# Side-chain replacements in a nanobody against a lumazine-binding protein

The nanobody covers a surface of an alphaproteobacterial lumazine-binding protein where one face of a helix meets neighboring strands and loops. The patch combines aromatic, methionine and alanine side chains with several acidic ones.

Target sequence: MTTSEHIAALTALVETYVMAMTRGDRPALERIFFGKASEVGHYEGELLWNSRDAFIAMCEDAADAETDPFWAISSVSVQGDIAMLHVENDWAGMRFDDFLTVLLHEGSWRIVSKVYRIR

Starting nanobody sequence: EVQLVESGGGLVQPGRSLTLSCAASGFISPLSIPGWYRQAPGKQRELVAAIVFRKTKYIDSVRGRFTISRDNAKNSIYLQMNSLRPEDTALYYCAREKINYDTGTNEIYWGQGTQVTVSS

All structures and binding effects described here are computed, not measured. Residues are numbered sequentially along each chain, not by an antibody scheme. Each variant is compared with the parent sequence, meaning the best design at that point.

## 1. P30R

Binder Pro30, in the first binding loop (CDR1), rests against target Glu44 and Glu46. Under P30R, predicted affinity hardly moves, and the parent sequence is retained. The nanobody shifts: Arg30 contacts target Glu44, Met94 and the Ala92 backbone, while binder Phe53 leaves target Tyr43 and Ala92. Gains and losses across the interface may cancel.

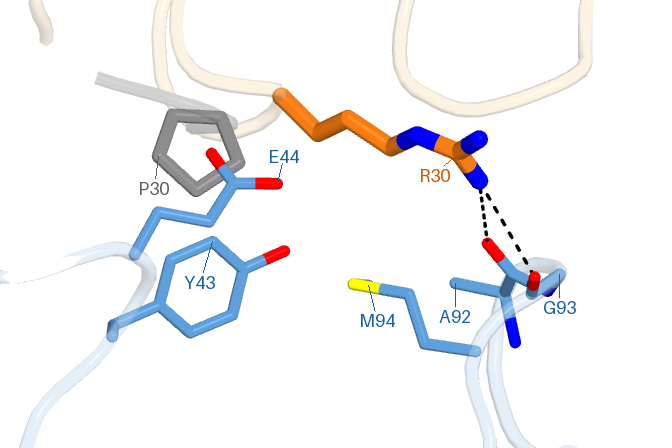
P30R near target Glu44, Ala92 and Met94, with the old binder laid onto the new pose, the old side chain gray, the new one orange and target residues blue. Each close-up shows one of several predicted models, with close polar atoms joined by dashes; some don't hold up in repeat predictions, and the text doesn't count them.

## 2. R54V

Binder Arg54, in CDR2, forms a salt bridge with target Glu44, touches Gly93 and Met94, and shares a backbone hydrogen bond with Ala92. Modeling suggests that R54V greatly loosens binding, so arginine stays. The variant cannot be placed reliably, plausibly because short, uncharged valine cannot pair with Glu44.

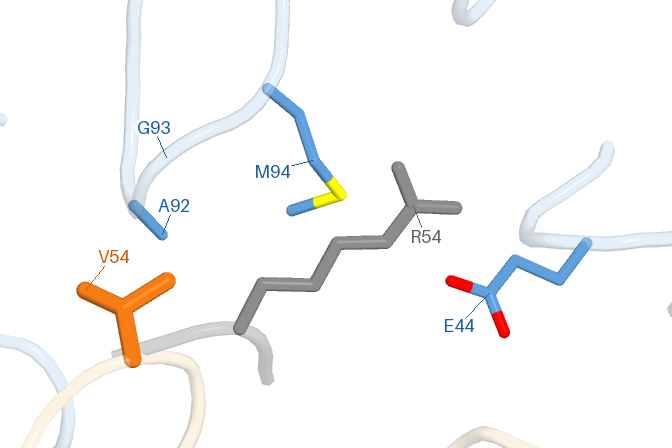
R54V with target Glu44, Ala92, Gly93 and Met94.

## 3. R54G

This replacement removes the side chain that reaches target Glu44. For R54G, predicted binding gets far worse, and the variant is dropped. Again no dependable binding geometry emerges. Glycine can still form backbone hydrogen bonds, so the arginine side chain itself appears to matter.

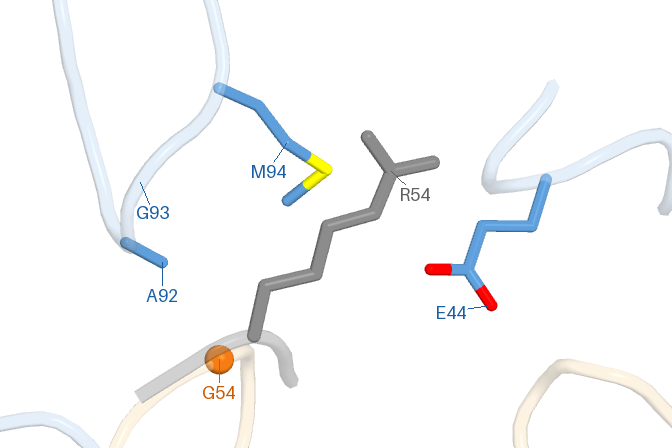
R54G with target Glu44, Ala92, Gly93 and Met94.

## 4. F53T

Binder Phe53, in CDR2, sits among target Tyr43, Met58, Ala62, Trp91, Ala92 and Met94. With F53T applied, binding is expected to fall sharply, and phenylalanine is kept. The modeled complex becomes uncertain. Threonine is probably too small and polar to fill this largely hydrophobic pocket.

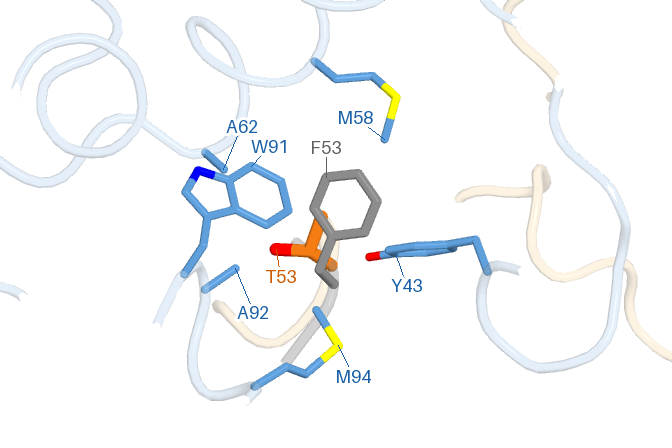
F53T among target Tyr43, Met58, Trp91 and Met94.

## 5. K55F

Binder Lys55, in CDR2, lies against target Ala92 and forms a salt bridge with Asp64. Under K55F, predicted affinity moves steeply downward, leaving the parent sequence in place. No trustworthy arrangement is available to show why, but a bulky, rigid ring may fit poorly between these target loops.

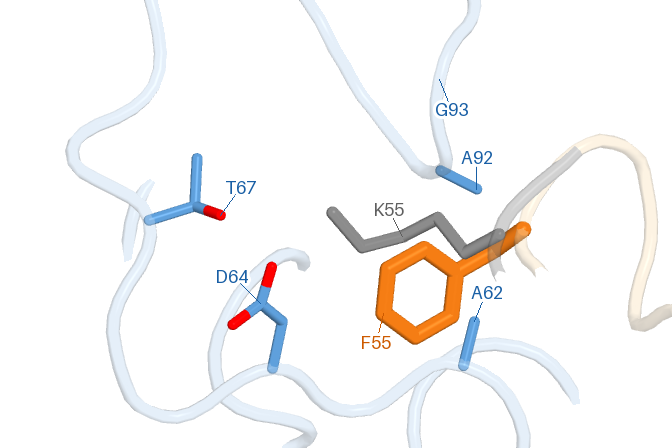
K55F near target Ala62, Asp64 and Ala92.

## 6. D102E

Binder Asp102, in CDR3, hydrogen-bonds to target Ser51. The modeled complex suggests that D102E tightens binding, and the variant becomes the parent sequence. Glu102 keeps that bond, adds one to the Ser51 backbone and touches target Ala54. Its extra methylene group likely brings the same charge within better reach.

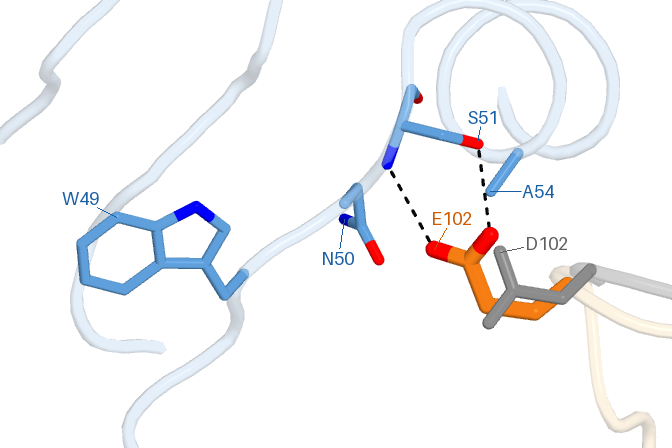
D102E beside target Trp49, Asn50, Ser51 and Ala54.

## 7. K57V and Y101L

Binder Lys57, in CDR2, hydrogen-bonds to the backbone of target Asp61 and Ala63. Binder Tyr101, in CDR3, lies along the target helix at Ala54, Ala57, Met58 and Asp61, hydrogen-bonding to the last. When it comes to K57V with Y101L, predicted binding gets worse, and neither is kept.

Val57 makes no consistent contact, while Leu101 bonds through its backbone to target Ser51. Lost contacts along the helix and adjoining loop probably explain the decline, although the two effects cannot be separated.

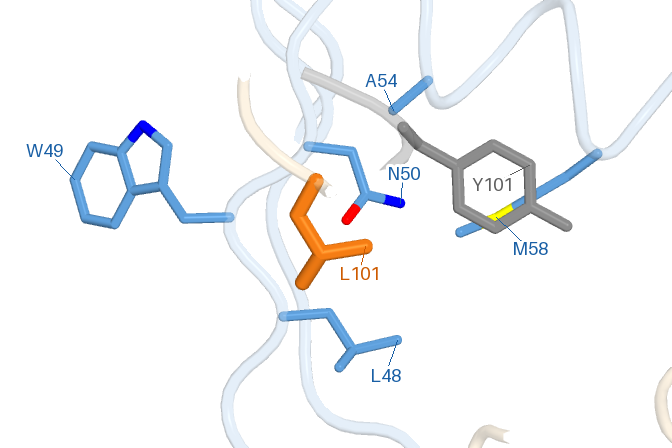
Y101L near target Leu48, Ala54 and Met58, with the old binder laid onto the new pose.

## 8. F53P and K55R

Binder Phe53 occupies the hydrophobic pocket, and Lys55 pairs with target Asp64. With F53P and K55R applied, computed binding is greatly reduced, and both are discarded. The nanobody has no well-defined placement. Proline removes the aromatic ring and may distort CDR2, but the larger arginine could also contribute.

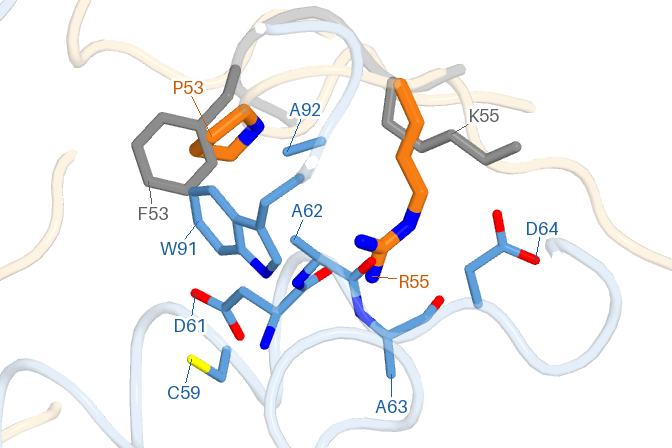
F53P and K55R near target Ala62, Asp64 and Trp91, with the variant laid onto the earlier design's pose.

## 9. E102Y

Binder Glu102 hydrogen-bonds to target Ser51 and touches Ala54. Under E102Y, predicted affinity drops far below that of the parent sequence, which stands. The model settles on no reliable complex. Tyrosine presumably cannot reproduce the carboxylate's hydrogen bonding and may crowd the site.

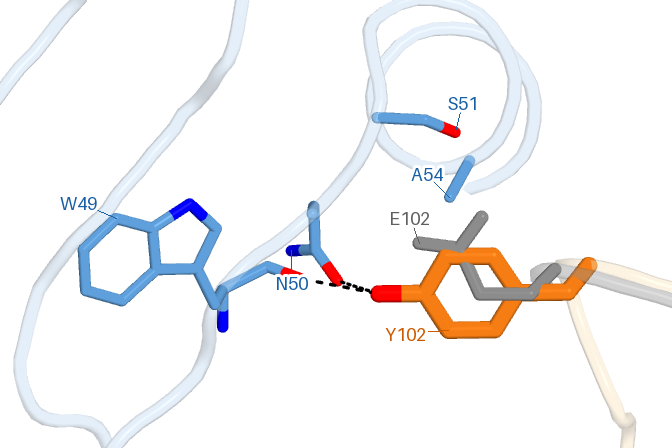
E102Y beside target Trp49, Asn50, Ser51 and Ala54.

## 10. K55I

Binder Lys55 contacts target Ala92 and pairs its charge with Asp64. The modeled complex suggests that K55I tightens binding, and the replacement is carried forward. Ile55 gives up the salt bridge and nestles against target Ala62 and Ala92. A compact aliphatic group seems to suit these alanines better than either lysine or phenylalanine.

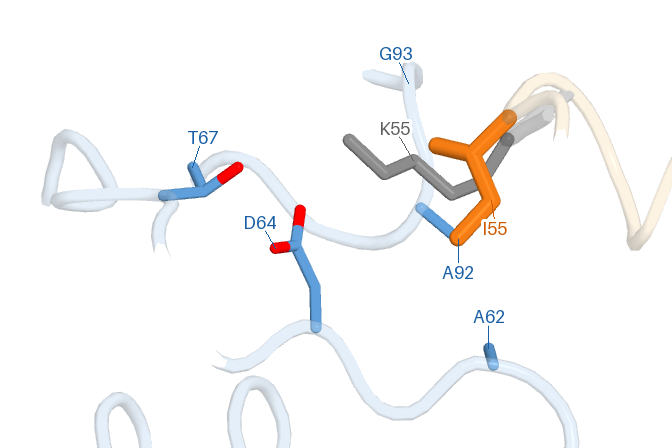
K55I near target Ala62, Asp64 and Ala92.

## 11. E102D

Binder Glu102 reaches target Ala54 and both the side chain and backbone of Ser51. For E102D, predicted binding gets worse, so glutamate remains. Asp102 retains only the bond to the Ser51 side chain, supporting the inference from variant 6 that length matters here.

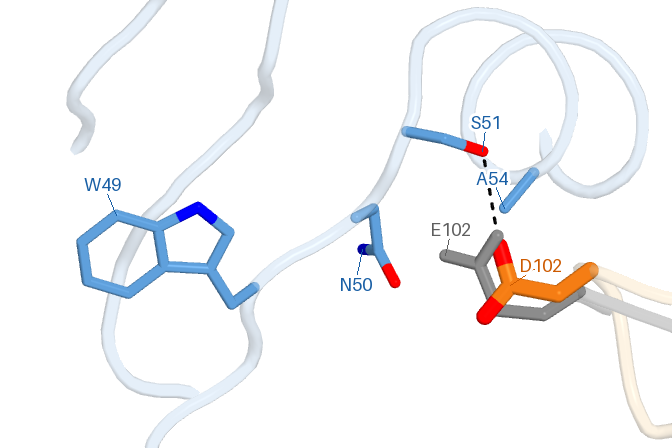
E102D beside target Trp49, Asn50, Ser51 and Ala54.

## 12. F53Y

This replacement adds a hydroxyl to binder Phe53, whose pocket includes target Met58 and Trp91. With F53Y applied, binding is predicted to be reduced, and phenylalanine stays. Tyr53 touches the same residues, so the contacts do not explain the loss. Burying a polar hydroxyl may carry a cost.

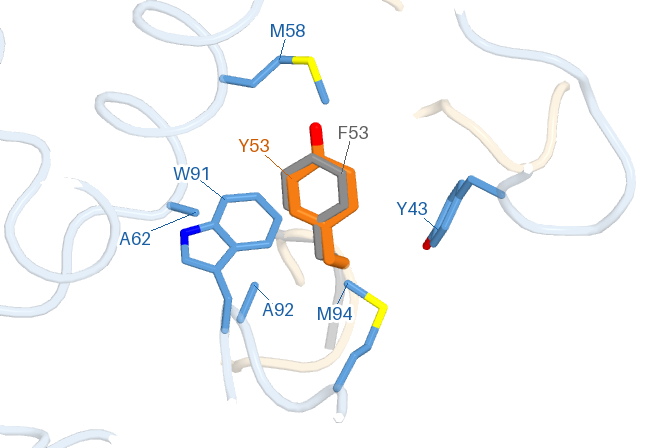
F53Y among target Tyr43, Met58, Trp91 and Met94.

## 13. I99K and N106S

In the binder's CDR3, Ile99 only grazes target Asp61, and Asn106 has no persistent target contact. Under I99K and N106S, predicted affinity moves upward, and both enter the parent sequence. Lys99 lies against Asp61 and forms a salt bridge with it, while Ser106 remains unengaged. The charge pair is a plausible explanation, but neither replacement is tested alone.

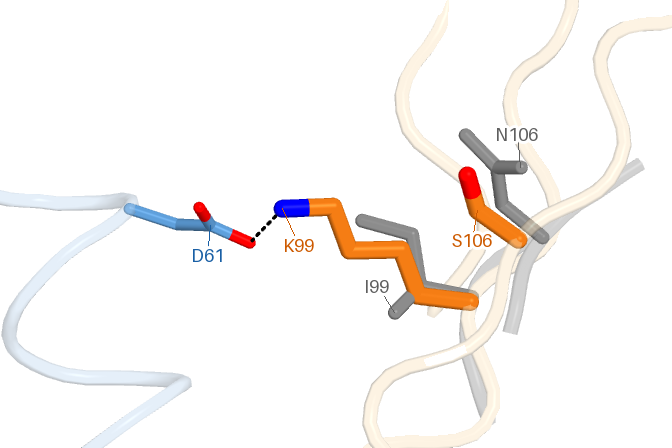
I99K and N106S, shown with target Asp61.

## 14. F53Y and I55K

Binder Phe53 fills the pocket, and both it and Ile55 touch target Ala62 and Ala92. The modeled complex suggests that F53Y with I55K loosens binding greatly, and the pair is rejected. Lys55 regains the salt bridge to target Asp64, but neither new residue touches Ala62. Each is also the less favored residue in a single comparison (variants 10 and 12), so their costs probably accumulate.

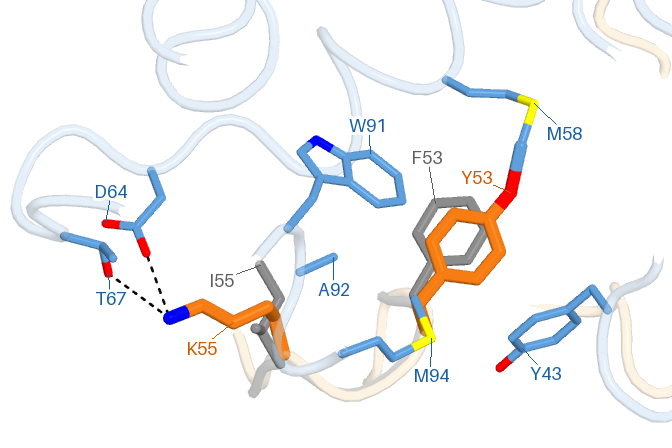
F53Y and I55K near target Met58, Asp64, Trp91 and Ala92.

## 15. L31M

Binder Leu31, in CDR1, leans on target Tyr43 and Leu48. When it comes to L31M, predicted binding stays about where it was, and leucine is retained. Met31 keeps both contacts and also reaches target Met58, while binder Pro30 loses contact with Tyr43. The exchange appears roughly even.

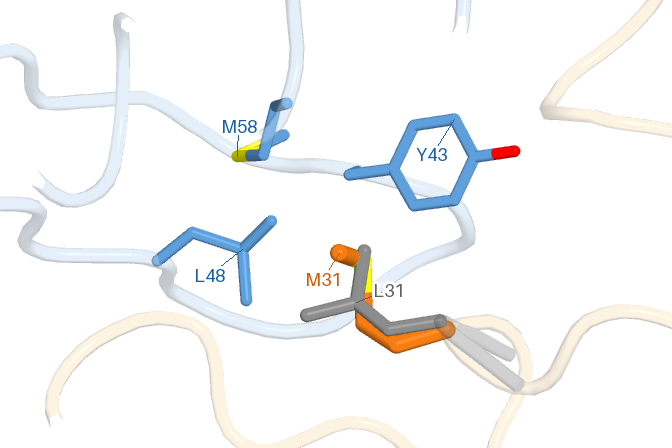
L31M with target Tyr43, Leu48 and Met58.

## 16. N100D

Binder Asn100, in CDR3, makes no lasting contact with the target. With N100D applied, predicted binding is essentially maintained, and the parent sequence is unchanged. Asp100 is similarly uninvolved, which probably explains why its negative charge is tolerated.

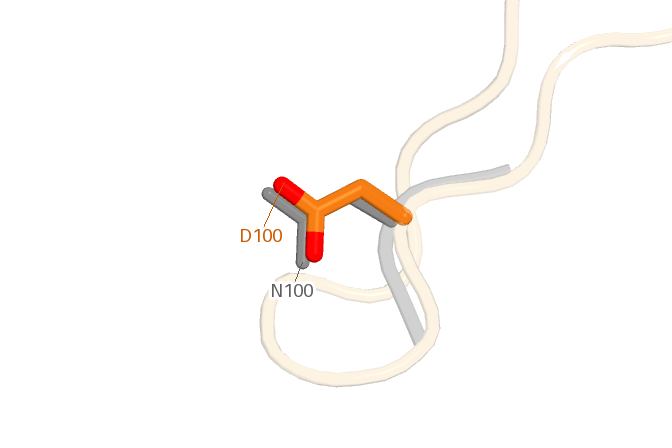
N100D, with no target residue close enough to be drawn.

## Final design and preferences of the target

The best design is variant 13, which carries K55I, I99K, D102E and N106S. It is predicted to bind far better than the starting nanobody, through a confidently modeled interface.

Final sequence: EVQLVESGGGLVQPGRSLTLSCAASGFISPLSIPGWYRQAPGKQRELVAAIVFRITKYIDSVRGRFTISRDNAKNSIYLQMNSLRPEDTALYYCAREKKNYETGTSEIYWGQGTQVTVSS

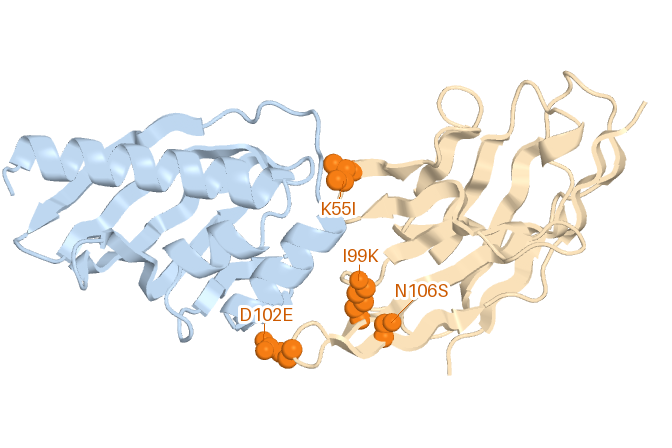
The final complex, with the target pale blue, the binder pale orange and side chains that differ from the start as orange spheres.

The predictions favor an interface anchored by the binder's CDR2: phenylalanine at 53 in the hydrophobic pocket, arginine at 54 opposite target Glu44, and a compact aliphatic residue such as isoleucine at 55. In CDR3, they favor glutamate at 102, long enough to reach the backbone of target Ser51. Binder Lys57, Lys99 and Tyr101 supply hydrogen bonds and complementary charge around target Asp61, although their support comes only from paired replacements. Binder positions 30, 31 and 100 each tolerate the one alternative tried.

The predictions argue against shrinking or hydroxylating the binder's ring at 53, putting small uncharged residues at 54, shortening the acid at 102, or placing aromatic bulk at 55 or 102.